# Side-chain swaps in a minibinder against a Thorarchaeota Fe-S oxidoreductase

Target, an Fe-S oxidoreductase from Candidatus Thorarchaeota (possibly one domain of it): MTVHNYSNICKECGGYCCKQGGSLATKLEVNRIIEAGYPNKFIEISENCYITDFGEDLVCPYLKESACEIYPVRPILCRKYPIFSTNGEEHYLVHCPLTQYLSEEDITQCIEIALEVPDDLFTCAQRFLAPFDSRIDERMRKFKMERIELE

Starting design, a 64-residue minibinder: SLEYYEFYEQALKNLPLHMQSIYIRGLEQMRERAREAGDEEEEEEVEEILEMAREIYREKAAQQ

The predicted pose of the binder on its target:
Amino acid sequence: MTVHNYSNICKECGGYCCKQGGSLATKLEVNRIIEAGYPNKFIEISENCYITDFGEDLVCPYLKESACEIYPVRPILCRKYPIFSTNGEEHYLVHCPLTQYLSEEDITQCIEIALEVPDDLFTCAQRFLAPFDSRIDERMRKFKMERIELE
Amino acid sequence: SLEYYEFYEQALKNLPLHMQSIYIRGLEQMRERAREAGDEEEEEEVEEILEMAREIYREKAAQQ
Repeated sequence: MTVHNYSNICKECGGYCCKQGGSLATKLEVNRIIEAGYPNKFIEISENCYITDFGEDLVCPYLKESACEIYPVRPILCRKYPIFSTNGEEHYLVHCPLTQYLSEEDITQCIEIALEVPDDLFTCAQRFLAPFDSRIDERMRKFKMERIELE
Repeated sequence: SLEYYEFYEQALKNLPLHMQSIYIRGLEQMRERAREAGDEEEEEEVEEILEMAREIYREKAAQQ
């Protein structure tokens, strides 16, 4: 119930969220991906913070045929999309093509997931990711971003 | 501060060159925005990180 596979909708939008520099993950999440039989495409950048080895075009290495190949075991930051956060301080609902297919219940679930992001990932994002976010922000300006409060 | 630089240095050294390159270009954009906004404190802080990032990049590139 709480986990719907929207990969068909991703094919319609072209995998937009996977073209935003990939994701951060905890060590537990990376281990879960490996245990599920997928190759490890993360780089450790600090204790308990790993980043996808994304390409020059900011495309996540797990994007295949316009959809995430690791969809069932996606890291928490991907599972909360279309809830987007800048440095862990400001939160937005992104109005991309995927969002129009999500119910109010789906959006509520994404907000609940966003509330459970481990502090280690927010700390890493606040201290390190702004230069990557600067490159990503150019792409995100295409869509309406609705400021939201998680609490 | 010293702990702030130590974090940046270790994280950057772990990245492959292509991601370091993306990071450096992001820092350059941040510097330009700070300059356009007249935010001298931000510009100076970004410049310090940018110098460190470029040195780390050059060292890794020399090993390749």

The site joins two stretches of the target. Strands and loops from I43 to L58 offer hydrophobic side chains, acidic groups and accessible backbone. Helices and a loop from C124 to R135 present nonpolar F128, P131 and F132, flanked by R127 and R135. The binder meets them with its first two helices and the connecting loop.

All structures and binding outcomes here are computed, not measured. Below, residues belong to the binder unless marked as the target's.

## The surface around target F128 and its rim

The L15M/L27Q mutant is predicted to bind less avidly than the starting design, which remains the running best. In the loop, L15 rests on target F128, and methionine also reaches target I45 and F132. On helix 2, glutamine keeps leucine's contact with target P131. A polar amide may suit that nonpolar ring poorly, but the trial does not separate the swaps.

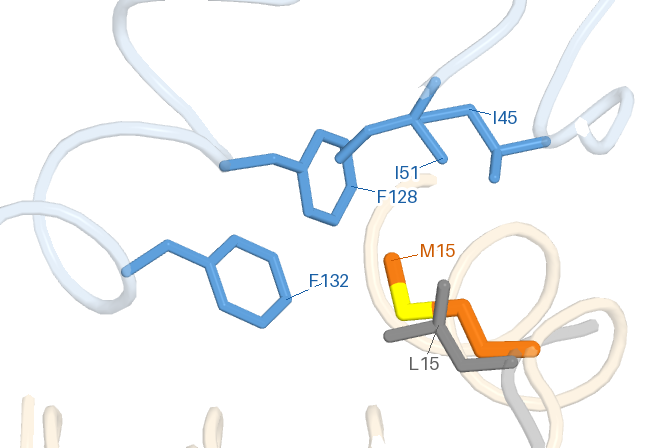
L15M beside target I45, F128 and F132, with the old side chain gray, the new one orange and target residues blue. The close-ups each come from a single predicted structure, whose polar contacts are dashed; the text counts only contacts that most of the models share.

Predicted binding after Y23F is on par with that of the running best, so tyrosine stays. This helix 2 ring still lies against target F128, P131 and F132, but loses its hydrogen bond to the target F128 backbone. The ring's packing appears to matter more than its hydroxyl.

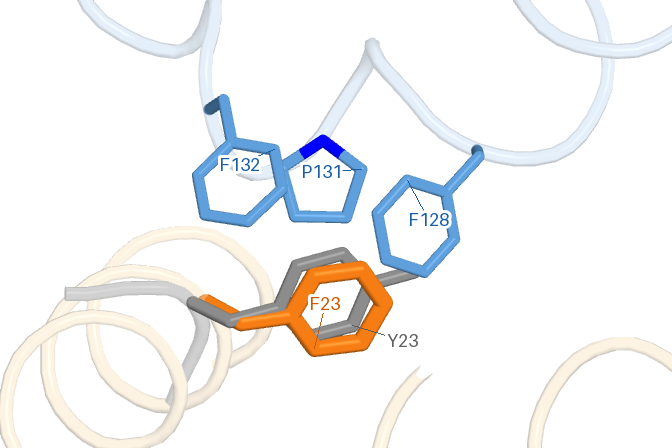
Y23F with target F128, P131 and F132.

The computed outcome of R25I is no real change in binding, and the swap is not kept. On helix 2, R25 sits near the like charge of target R135, which isoleucine only grazes. Removing that potential repulsion brings no evident benefit.

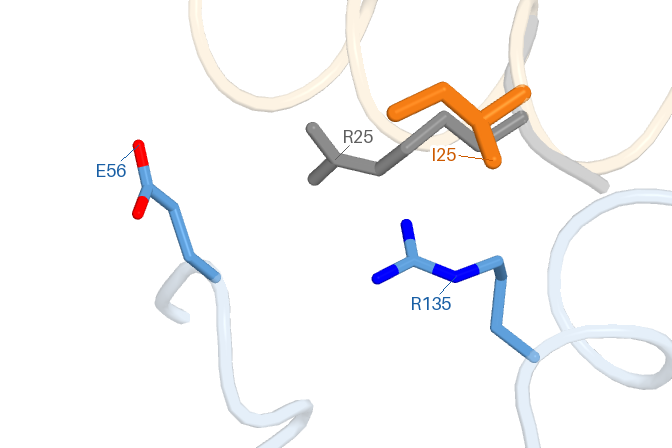
R25I with target E56 and R135.

The F7L/M19F pair matches the running best in predicted binding and is set aside. On helix 1, F7 contacts target S46, C124, R127 and F128, of which leucine retains only R127. On helix 2, F19 adds target I43 and F128 to methionine's contacts with target I51, D53 and F54. A gain at one position may offset a loss at the other.

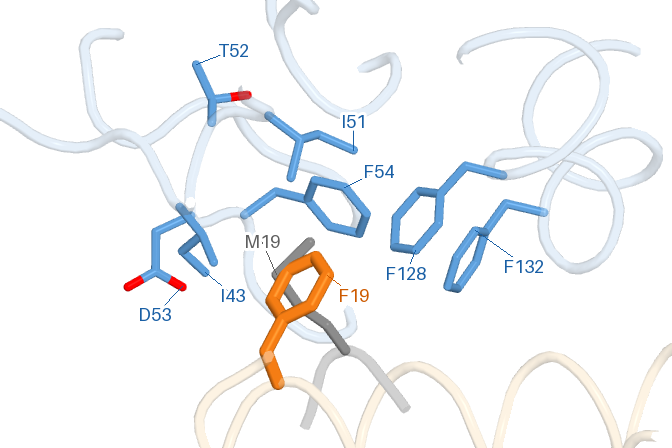
M19F among target I43, I51, D53, F54 and F128.

## Helix 1 near target R127

From what the model says, E3A likely has no effect on binding, and E3 is retained. The glutamate only brushes target R127 in this design, so alanine, which makes no lasting contact, gives up little.

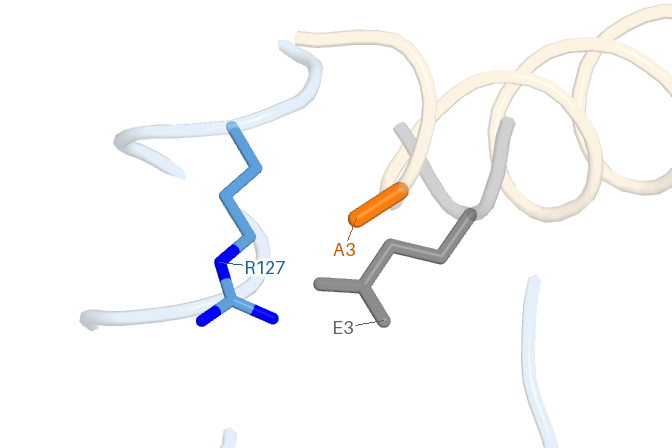
E3A with target R127.

The Y4K/L12S mutant is expected to bind more avidly than the running best and replaces it. Y4 skims target R127 and L12 leans on target F128, whereas neither new residue holds a target contact. Elsewhere, E3 gains a salt bridge to target R127, Q10 meets target S46, and N14 bonds to the target I45 backbone, while Y8, A11 and H18 lose contacts. The pair may act indirectly, by letting helix 1 settle differently.

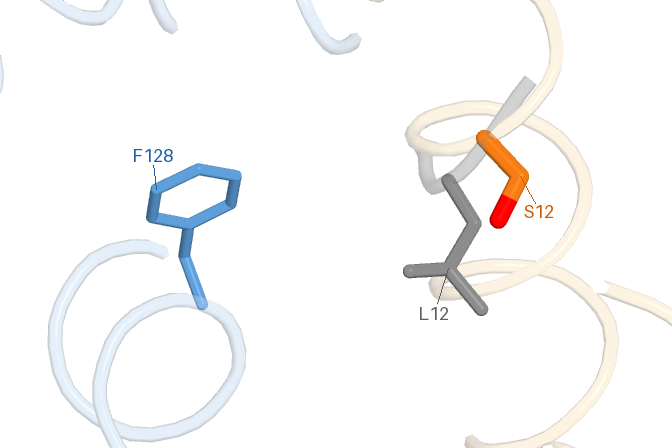
L12S with target F128.

## Helix 2 along target F128 to R135

Modelled binding after L27M/M30D is far worse than that of the running best, and both swaps are dropped. M27 scarcely reaches target P131, on which leucine rests. D30 keeps target P131 but loses methionine's contact with target A130, and R33 loses its hydrogen bonds to the backbone of both. A carboxylate against this nonpolar patch is plausibly costly, though either swap may contribute.

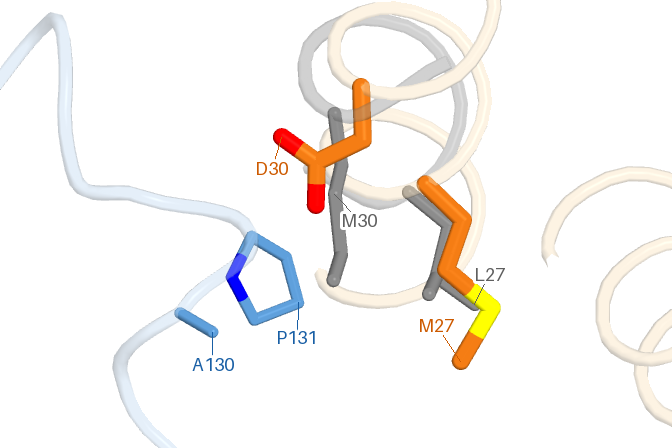
L27M/M30D with target A130 and P131.

The predicted outcome of Y23I/R33H is a loss of binding, so the running best stands. Isoleucine still touches target F128 but lacks tyrosine's hydrogen bond and its reach to target P131 and F132. Histidine loses arginine's hydrogen bonds to target S134 and the backbone of target A130 and P131. Both replacements may be too short.

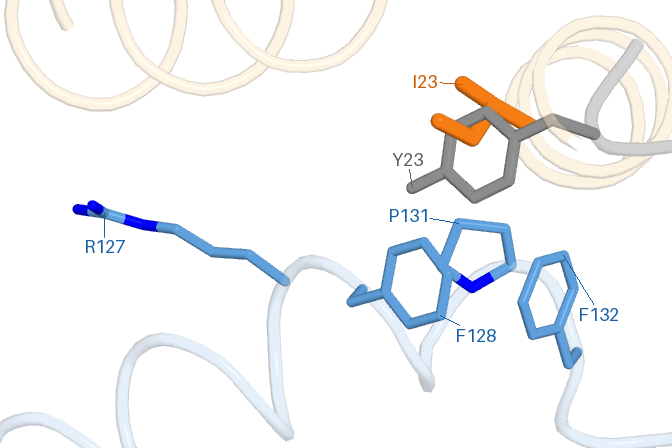
Y23I with target F128, P131 and F132.

Q29E outperforms the running best in predicted binding and is carried forward with Y4K/L12S. Before this swap, Q29 makes only glancing contact with target P131, S134 and R135. Glutamate is similar in size but forms a salt bridge with target R135, which probably explains the gain.

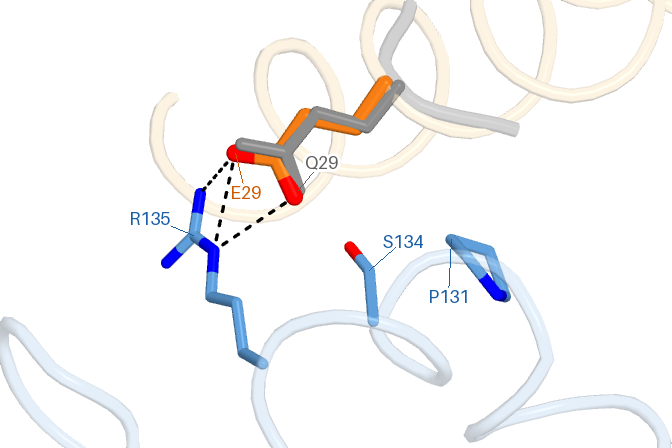
Q29E with target P131, S134 and R135.

## Helix 1, the loop and position 29

According to the model, F7R/E29R likely diminishes binding greatly, and the pair is rejected. F7 lies against target C124, R127 and F128, of which arginine keeps only R127. R29 replaces the salt bridge to target R135 with a pairing of like charges. Lost packing and repulsion probably both contribute.

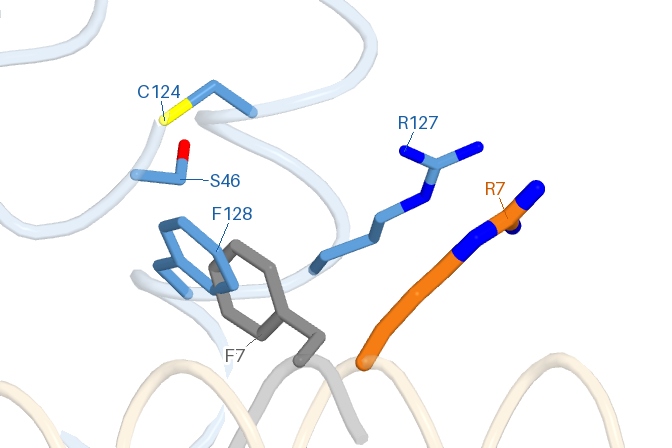
F7R with target C124, R127 and F128.

The F7Q/Q10M mutant is predicted to bind far less avidly than the running best and is discarded. Q7 loses target C124 and F128, while M10 adds target I45 to the existing contact with target S46. Y23 and R33 also lose hydrogen bonds to the target backbone. Together with the leucine and arginine variants, this suggests that position 7 prefers a hydrophobic side chain, although it is never changed alone.

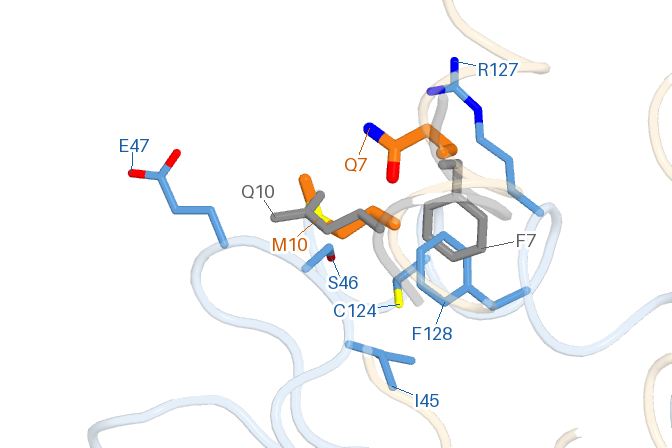
F7Q/Q10M with target I45, S46, C124, R127 and F128.

Computed binding after L15I/E29K is far worse than that of the running best, so neither swap is kept. Isoleucine, branched nearer the backbone, loses leucine's contact with target F128 and only grazes target I43 and I45. Lysine cannot form glutamate's salt bridge to target R135. Either loss could account for the result.

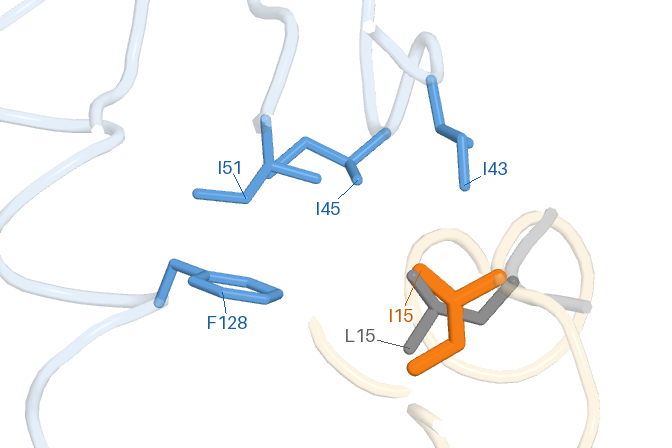
L15I with target I43, I45 and F128.

## Helix 2 on and off the contact face

The predicted outcome of Q20L is a gain in binding, and this mutant becomes the running best. Neither residue makes steady contact with the target, so the contacts do not explain the result. Leucine might stabilize the helix or the binder's own packing.

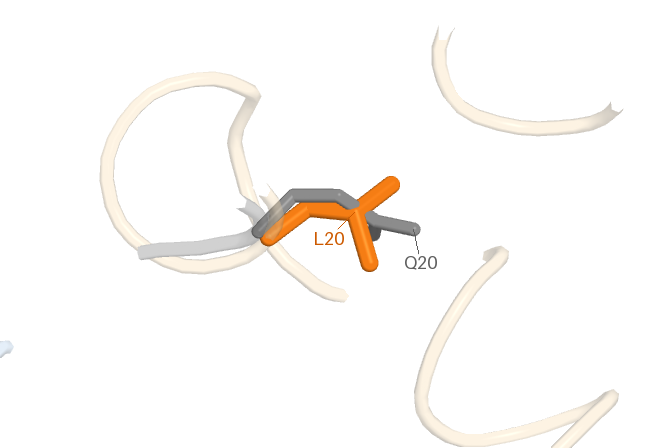
Q20L, with no target residue close enough to be drawn.

M30F/R33H underperforms the running best by a wide margin in predicted binding and is dropped. F30 touches target A130 and P131, as methionine does. H33 still rests on target S134 but makes none of arginine's hydrogen bonds, and I22 loses target F54. Both trials containing R33H fare worse, which implicates the loss of arginine without isolating it.

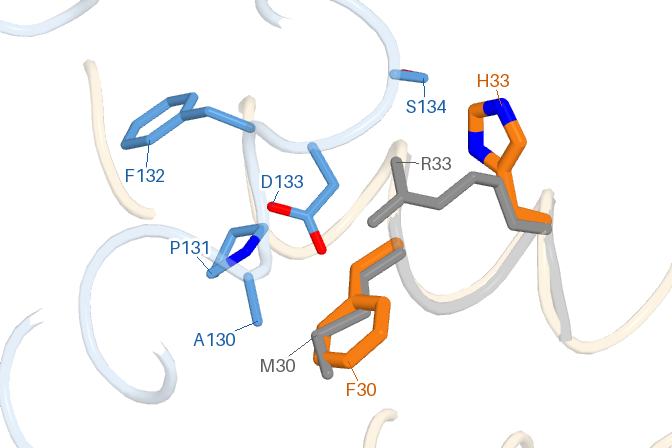
M30F/R33H with target A130, P131 and S134.

The model indicates that E29I likely weakens binding sharply, so glutamate stays. Isoleucine gives up the salt bridge to target R135 and merely brushes target S134, while Y23 and R33 each lose a bond to the target backbone. This single swap supports the value of a negative charge here, consistent with the glutamine, arginine and lysine variants.

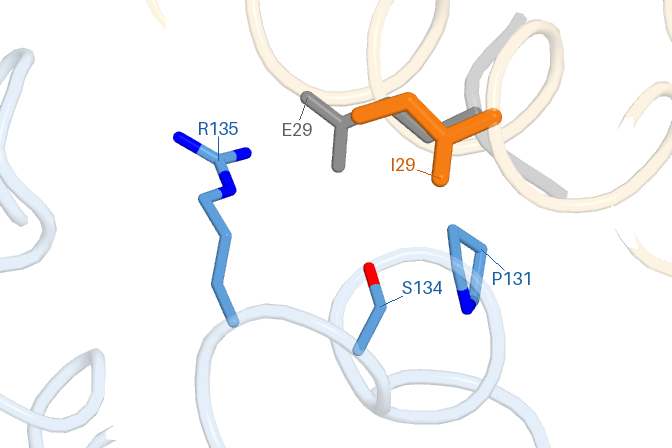
E29I with target P131, S134 and R135.

## The two ends of helix 1

The E3D/N14H mutant is expected to bind about as well as the running best and is not adopted. The shorter aspartate loses the salt bridge to target R127, although the L2 backbone gains a hydrogen bond to that residue. H14 lies against target E44 and I45, replacing asparagine's hydrogen bonds to their backbone. The new contacts may compensate for the old.

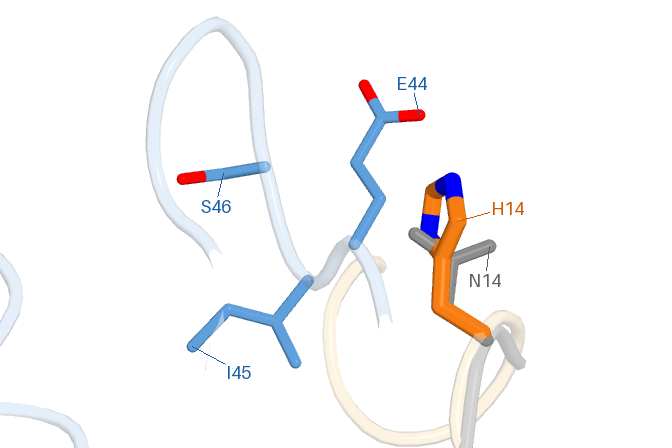
N14H with target E44, I45 and S46.

## The whole interface

The best design carries Y4K/L12S/Q20L/Q29E. It is predicted to bind far better than the starting design, and its interface is modelled with confidence.

Final sequence: SLEKYEFYEQASKNLPLHMLSIYIRGLEEMRERAREAGDEEEEEEVEEILEMAREIYREKAAQQ

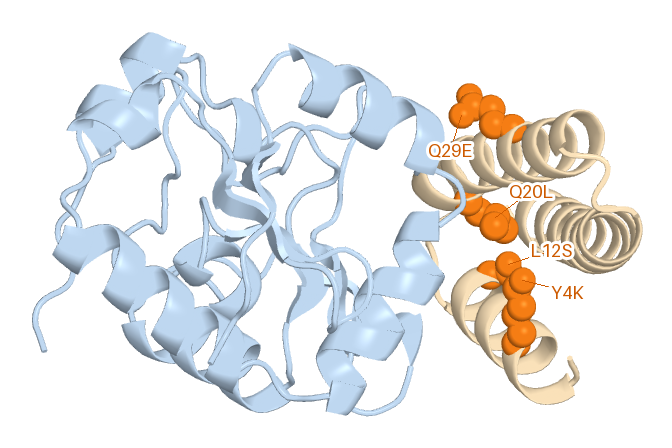
The final complex, with the target pale blue, the binder pale orange and side chains that differ from the start as orange spheres.

The predictions favor a hydrophobic center with polar partners at its edges. F7, L15 and an aromatic ring at position 23, tyrosine or phenylalanine, cover target F128. L27 and M30 cover target P131, while M19 and I22 meet the region around target F54. At the edge, the clearest preference is for glutamate at position 29, opposite target R135. Arginine appears to suit position 33, where it reaches the target backbone. The predictions also favor K4 with S12, and L20, none of which steadily touches the target. Positions 3, 14 and 25 tolerate the swaps tried.

The changes to avoid are a positive or hydrophobic residue at position 29 and, on the weaker evidence of paired swaps, polar or charged residues at 7, 27 and 30, isoleucine at 15 or 23, and histidine at 33.